User: A tyrosine on a strand beside a helix marks this site on MLP-like protein 328 (MLP328) from Arabidopsis thaliana. How does my nanobody meet it?

Target: MATSGTYVTEVPLKGSAEKHYKRWRSENHLFPDAIGHHIQGVTIHDGEWDSHGAIKIWNYTCDGKPEVFKERREIDDENMAVTFRGLEGHVMEQLKVYDVIFQFIQKSPDDIICKITMIWEKQNDDMPEPSNYMKFVKSLAADMDDHVLKA

Starting nanobody: AVQLQASGGGFVQPGGSLRLSCAASGFTFSDYMMGWFRQAPGKEREFVSAISWSGDSTYYADSVKGRFTISRDNSKNTVYLQMNSLRAEDTATYYCAADEWITYSTPKEYDYWGQGTQVTVSS

Model: Every structure and outcome here is computed, not measured. The binder's CDR3 follows the target strand around Tyr7, setting its Trp101 between that strand and the helix bearing Met134. CDR2 hydrogen-bonds to target Glu10.

User: What about Met33 to Ala in CDR1, with Trp101 to Tyr and Tyr104 to Trp in CDR3?

Model: This variant is predicted to be harmful. The original residues touch target Val8 or Thr9, but the variant cannot be placed reliably, leaving the cause unclear.

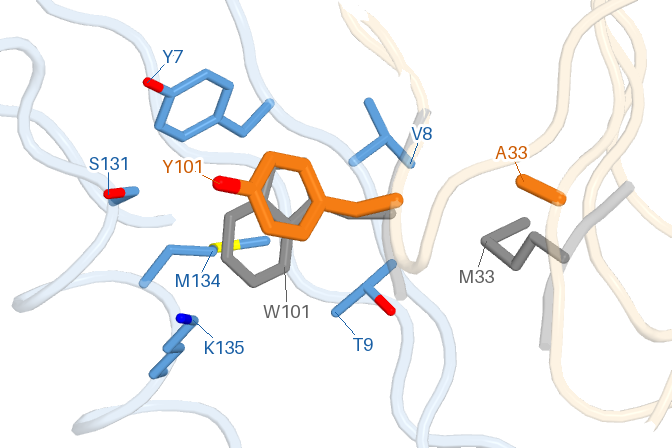
Trp101 to Tyr and Met33 to Ala, old side chains gray and new orange, with target Thr9 and Met134 in blue. Each close-up shows one of several predicted models, with close polar atoms joined by dashes; only those that persist from model to model count as bonds in the text.

User: Ser52 to Arg in CDR2, with Glu100 to Tyr in CDR3?

Model: The calculation disfavors it. Its position is uncertain, though tyrosine cannot keep Glu100's salt bridge to target Lys138.

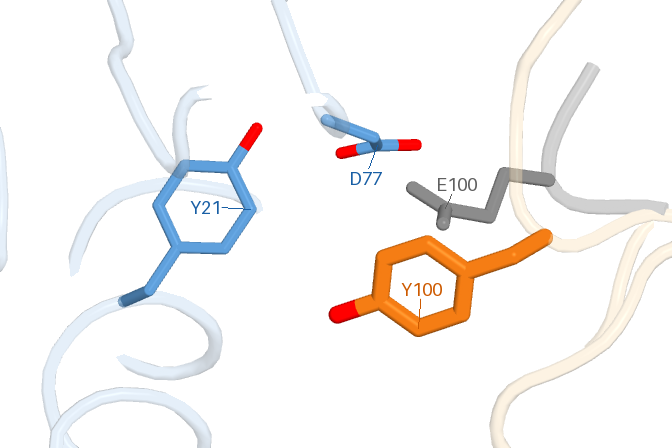
Glu100 to Tyr, old binder overlaid on the new pose, with target Tyr21 and Asp77.

User: Met33 to Ala and Trp101 to Tyr, with Thr106 to Ser in CDR3?

Model: These are predicted to be harmless but no improvement, so the start remains the baseline. No dependable structure shows why.

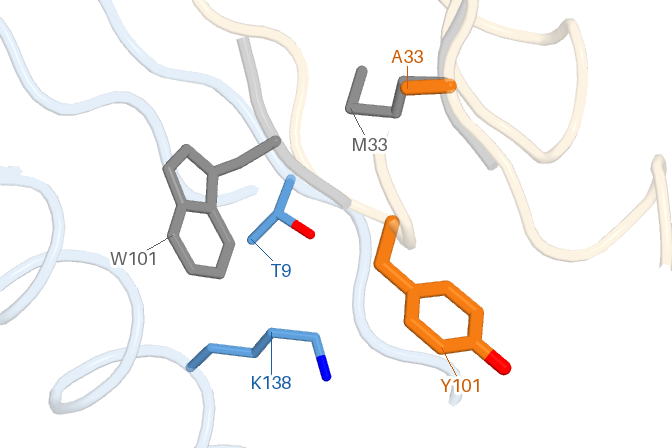
Trp101 to Tyr and Met33 to Ala, old binder overlaid on the new pose, with target Thr9 and Lys138.

User: Met33 to Ala with Trp101 to Phe?

Model: This pair is favored and becomes the baseline. Ala33 gives up target Thr9, while Phe101 loses target Tyr7 but keeps the helix. Binder Glu100 loses its bonds, yet Ser54 and Tyr59 gain hydrogen bonds to target Glu10 and Lys115, suggesting that CDR2 settles better.

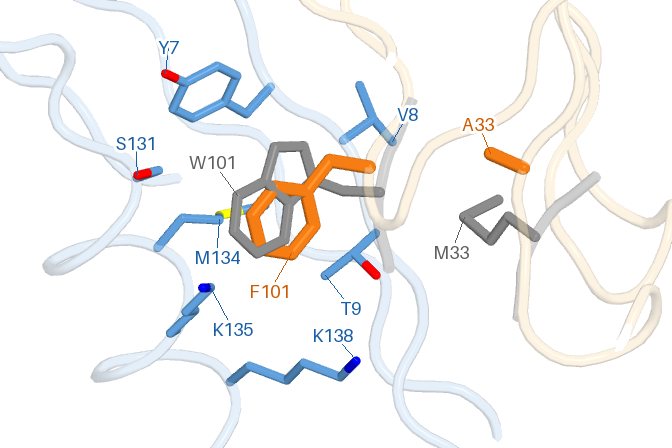
Trp101 to Phe and Met33 to Ala, with target Tyr7, Thr9 and Met134.

User: Trp53 to Tyr in CDR2, with Phe101 to Trp?

Model: They are predicted to be harmless, and the baseline stays. Trp101 regains target Tyr7, while Tyr53 loses a hydrogen bond to target Glu10's backbone; the effects may cancel.

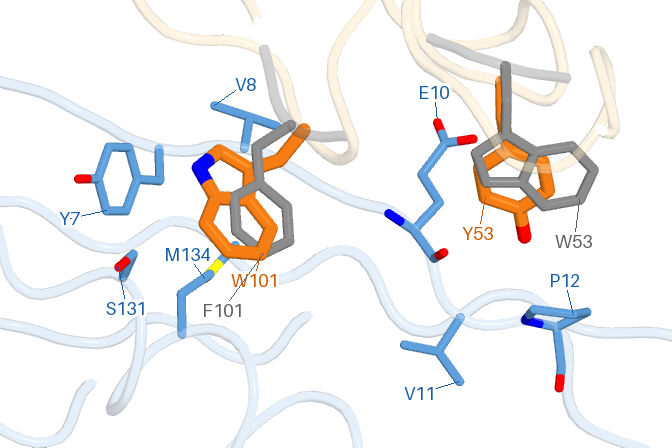
Phe101 to Trp and Trp53 to Tyr, with target Tyr7, Glu10 and Pro12.

User: Tyr59 to Trp in CDR2, with Phe101 to Trp?

Model: The calculation strongly disfavors this and finds no reliable placement. Tyr59 touches target Val8 and bonds to target Lys115, where a larger ring lacking the hydroxyl may fit poorly.

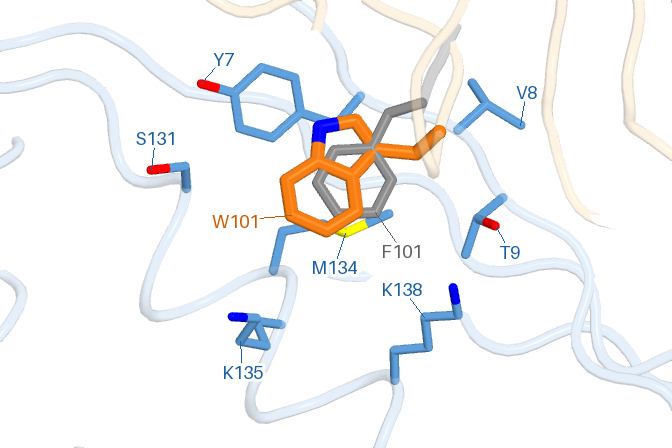
Phe101 to Trp, with target Tyr7 and Met134.

User: Phe101 to Trp, with Glu109 to Gln in CDR3?

Model: Together they are predicted to be helpful, and both carry forward. The larger ring adds target Tyr7 and Lys138, while Gln109 removes a negative charge beside target Glu129. Either could contribute.

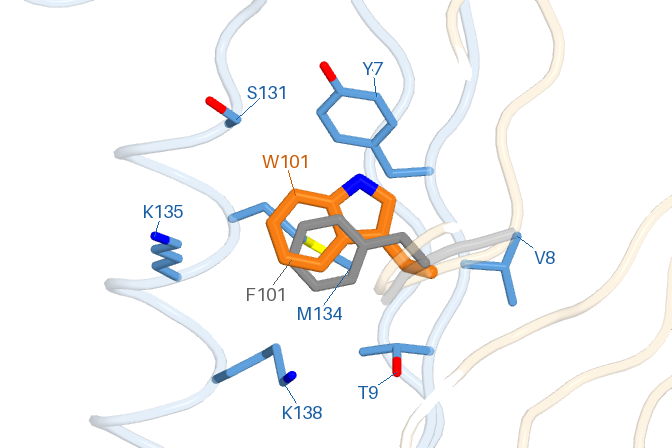
Phe101 to Trp, with target Tyr7, Met134 and Lys138.

User: Trp53 to Asn and Glu100 to Asp?

Model: This variant is disfavored. Asp100 gains a backbone hydrogen bond to target Thr9, but little Asn53 loses the ring's hold on target Glu10 and Pro12, which may matter more.

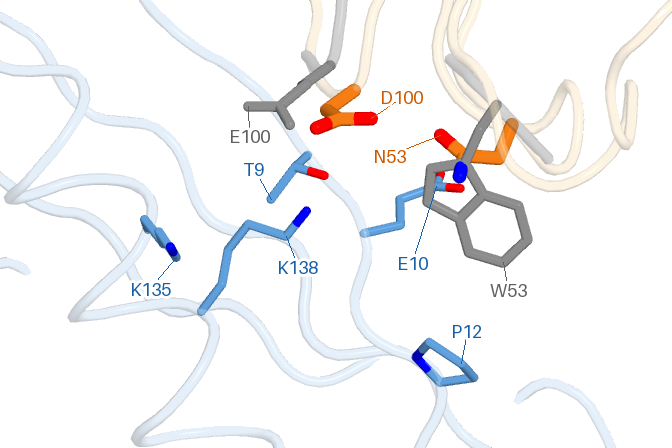
Trp53 to Asn and Glu100 to Asp, with target Thr9, Glu10 and Pro12.

User: Tyr104 to Trp and Gln109 to Glu?

Model: These are predicted to be harmful. Trp104 still touches target Thr6 but loses the backbone pairing with it, possibly loosening CDR3. Glu109 makes no lasting contact.

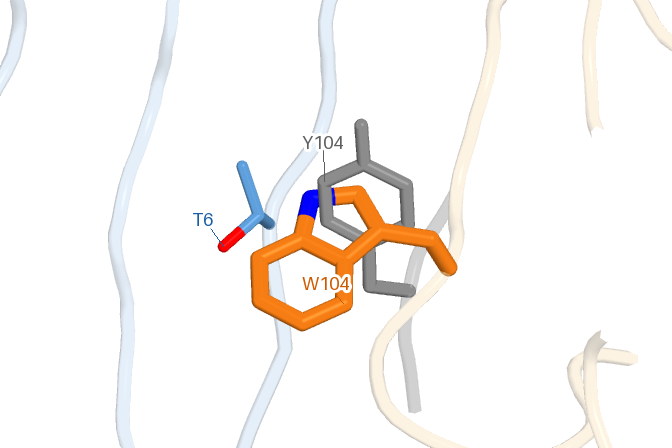
Tyr104 to Trp, with target Thr6.

User: Trp101 to Tyr, neighboring Ile102 to Phe, and Gln109 to Glu?

Model: The combination is predicted to be very harmful. Baseline Ile102 pairs backbones with target Val8; a ring might disrupt that, but the variant's structure is too uncertain to tell.

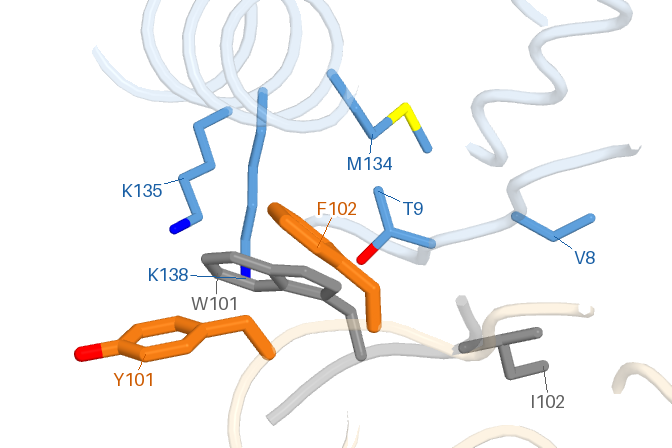
Trp101 to Tyr and Ile102 to Phe, old binder overlaid on the new pose, with target Val8 and Met134.

User: Ser57 to Thr in CDR2, with Trp101 to Tyr and Gln109 to Glu?

Model: This is probably disfavored, so the baseline stands. Thr57 keeps the bond to target Glu10 and Glu109 gains one to target Ser131, but Tyr101 loses most of tryptophan's packing, a plausible cost.

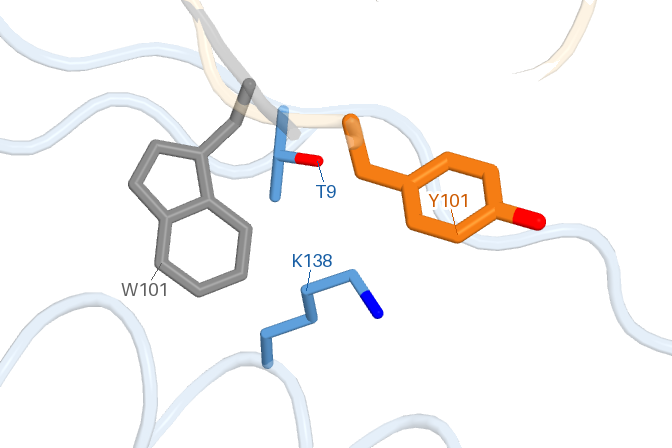
Trp101 to Tyr, old binder overlaid on the new pose, with target Thr9 and Lys138.

User: Thr103 to Arg, Tyr104 to Leu and Lys108 to Asp, all in CDR3?

Model: The calculation favors them, giving a new baseline. Arg103 still lies against target Tyr7, adding hydrogen bonds to target Tyr7 and Ser131 and a salt bridge to target Glu129. Leu104 preserves the backbone pairing, and Asp108 has no steady partner. Arginine's reach and charge may explain the gain, though no variant isolates it.

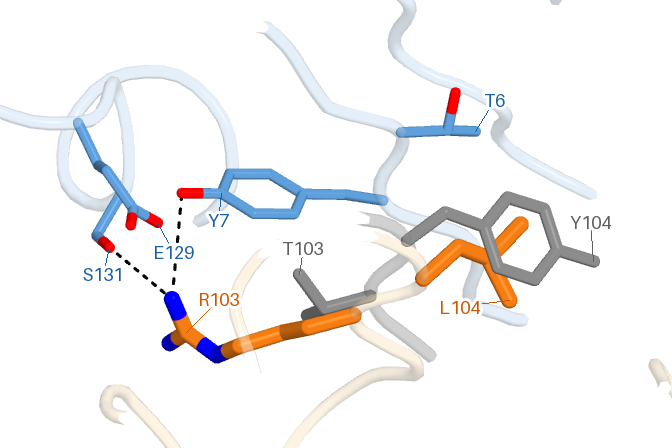
Thr103 to Arg and Tyr104 to Leu, with target Thr6, Tyr7, Glu129 and Ser131.

User: Leu104 to Phe and Asp108 to Lys?

Model: They are predicted to be harmful. Phe104 reaches target Val8 while binder Ile102 stops packing there, perhaps through competition for space. Lys108 has no steady partner either.

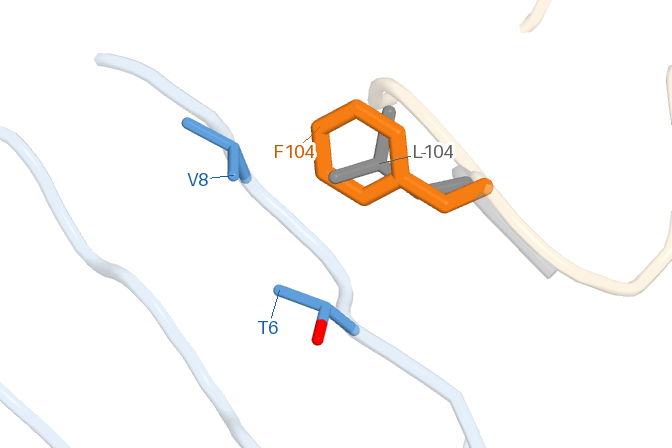
Leu104 to Phe, with target Thr6 and Val8.

User: Leu104 to Phe and Gln109 to Glu?

Model: This is also disfavored. Phe104 again takes over Ile102's packing on target Val8, and binder Asp108 and Glu109 both sit near target Glu129, possibly adding repulsion.

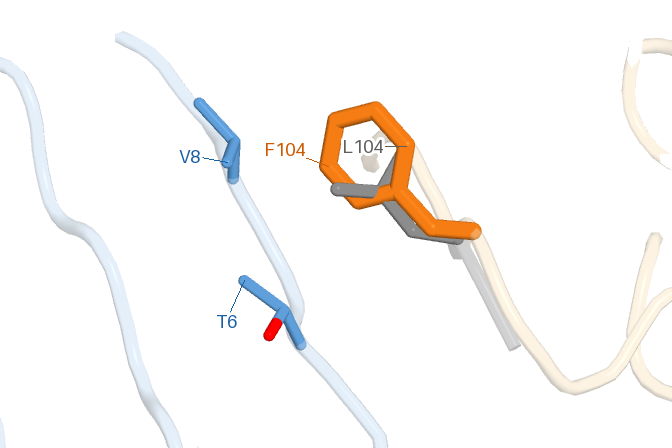
Leu104 to Phe, beside target Thr6 and Val8.

User: Trp101 to Met alone?

Model: That change is predicted to be harmful. Methionine keeps target Tyr7 and Met134 but loses target Thr9, Ser131, Lys135 and Lys138. A slim chain apparently cannot cover what the broad ring does.

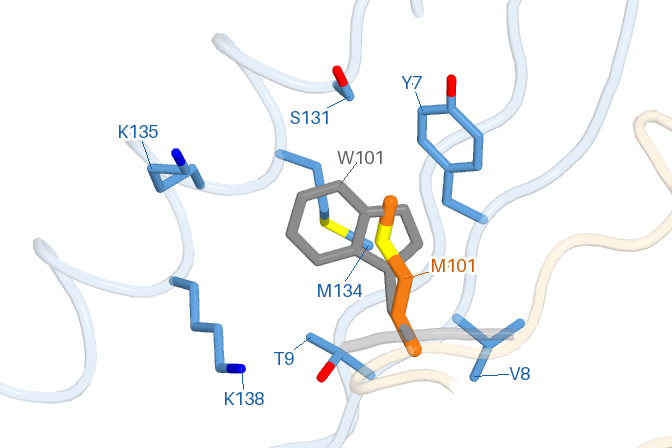
Trp101 to Met, with target Tyr7, Thr9 and Met134.

User: Ser105 to Asn in CDR3, with Gln109 to Glu?

Model: The pair is slightly favored and becomes the baseline. Asn105, like serine, only grazes the target's N-terminal stretch, and Glu109 puts like charge near target Glu129. The contacts do not explain this gain.

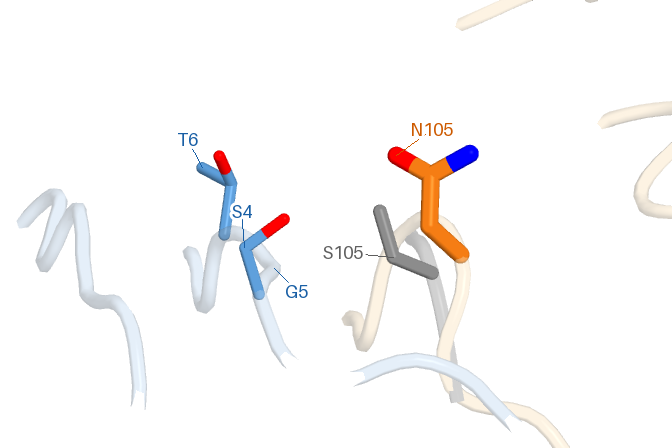
Ser105 to Asn, with target Ser4, Gly5 and Thr6.

User: Asn105 to Gly, Thr106 to Ser and Glu109 to Gln?

Model: These are predicted to be helpful, and all are kept. Ser106 hydrogen-bonds to target Glu129, which threonine only rests against, and Gln109 removes the nearby negative charge. Both may suit that acid, while Gly105 hardly meets the target.

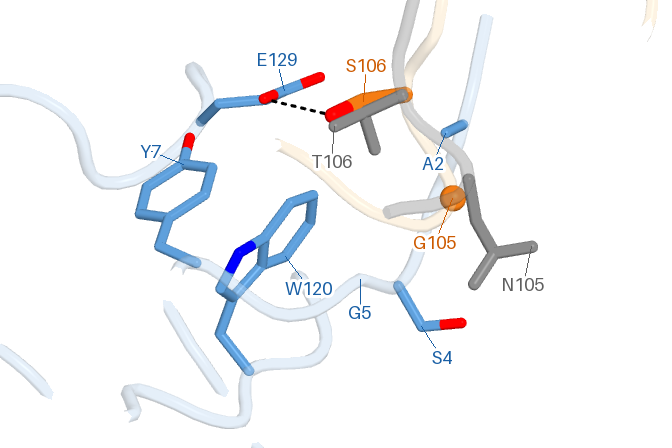
Thr106 to Ser and Asn105 to Gly, with target Ser4, Trp120 and Glu129.

User: Trp101 to Phe and Ile102 to Tyr?

Model: This variant is strongly disfavored and has no trustworthy pose. Phe101 is tolerated in an earlier baseline, so suspicion falls on the ring at 102, where isoleucine fits against target Val8.

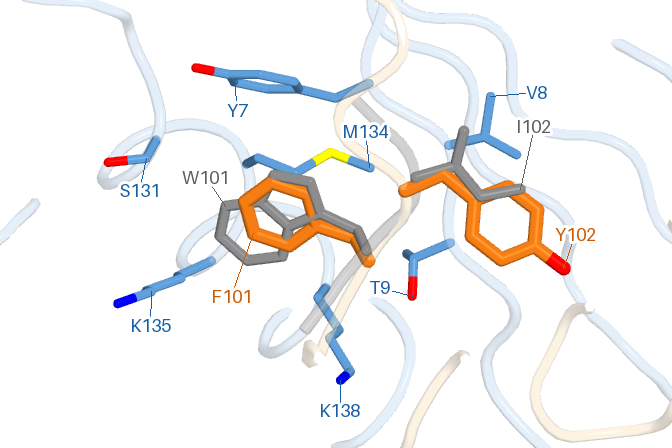
Trp101 to Phe and Ile102 to Tyr, with target Val8 and Met134.

User: Ser30 to Asp in CDR1, with Pro107 to Phe in CDR3?

Model: The calculation slightly favors them, and both are kept. Neither position steadily touches the target before or after, and binder Arg103 loses its bond to target Ser131, so the gain is unexplained.

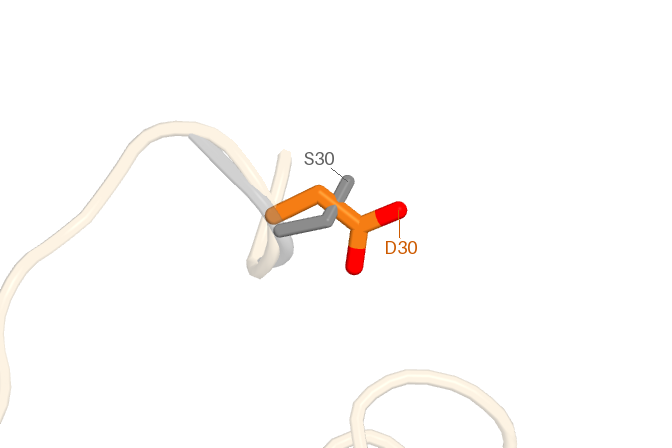
Ser30 to Asp, with no target residue close enough to draw.

User: Which design comes out best overall?

Model: The current baseline is strongly favored over the start, with a confidently predicted interface: AVQLQASGGGFVQPGGSLRLSCAASGFTFDDYAMGWFRQAPGKEREFVSAISWSGDSTYYADSVKGRFTISRDNSKNTVYLQMNSLRAEDTATYYCAADEWIRLGSFDQYDYWGQGTQVTVSS

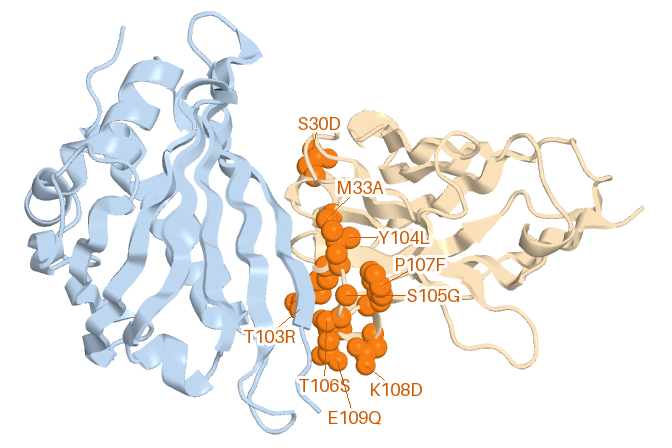
The final complex, target pale blue and binder pale orange, with side chains that differ from the start as orange spheres.

User: What does this target want from a binder?

Model: The predictions favor a CDR3 that pairs its backbone with target Thr6 and Val8 through aliphatic Leu104 and Ile102, with a broad ring, Trp101, spanning strand and helix. Around target Glu129, they favor positive Arg103, a small hydrogen-bond donor in Ser106 and, less consistently, neutral Gln109.

In CDR2, the favored design surrounds target Glu10 with the hydroxyls of Ser52, Ser54 and Ser57. Aromatic Trp53 and Tyr59 cover target Pro12 and Val8, and acidic Asp56 pairs with target Lys107.

The predictions argue against Met at binder position 101, and against variants with rings at 102, Phe or Trp at 104, Asn at 53 or Trp at 59. Only the methionine is tested alone, so the other preferences are inferred from combinations.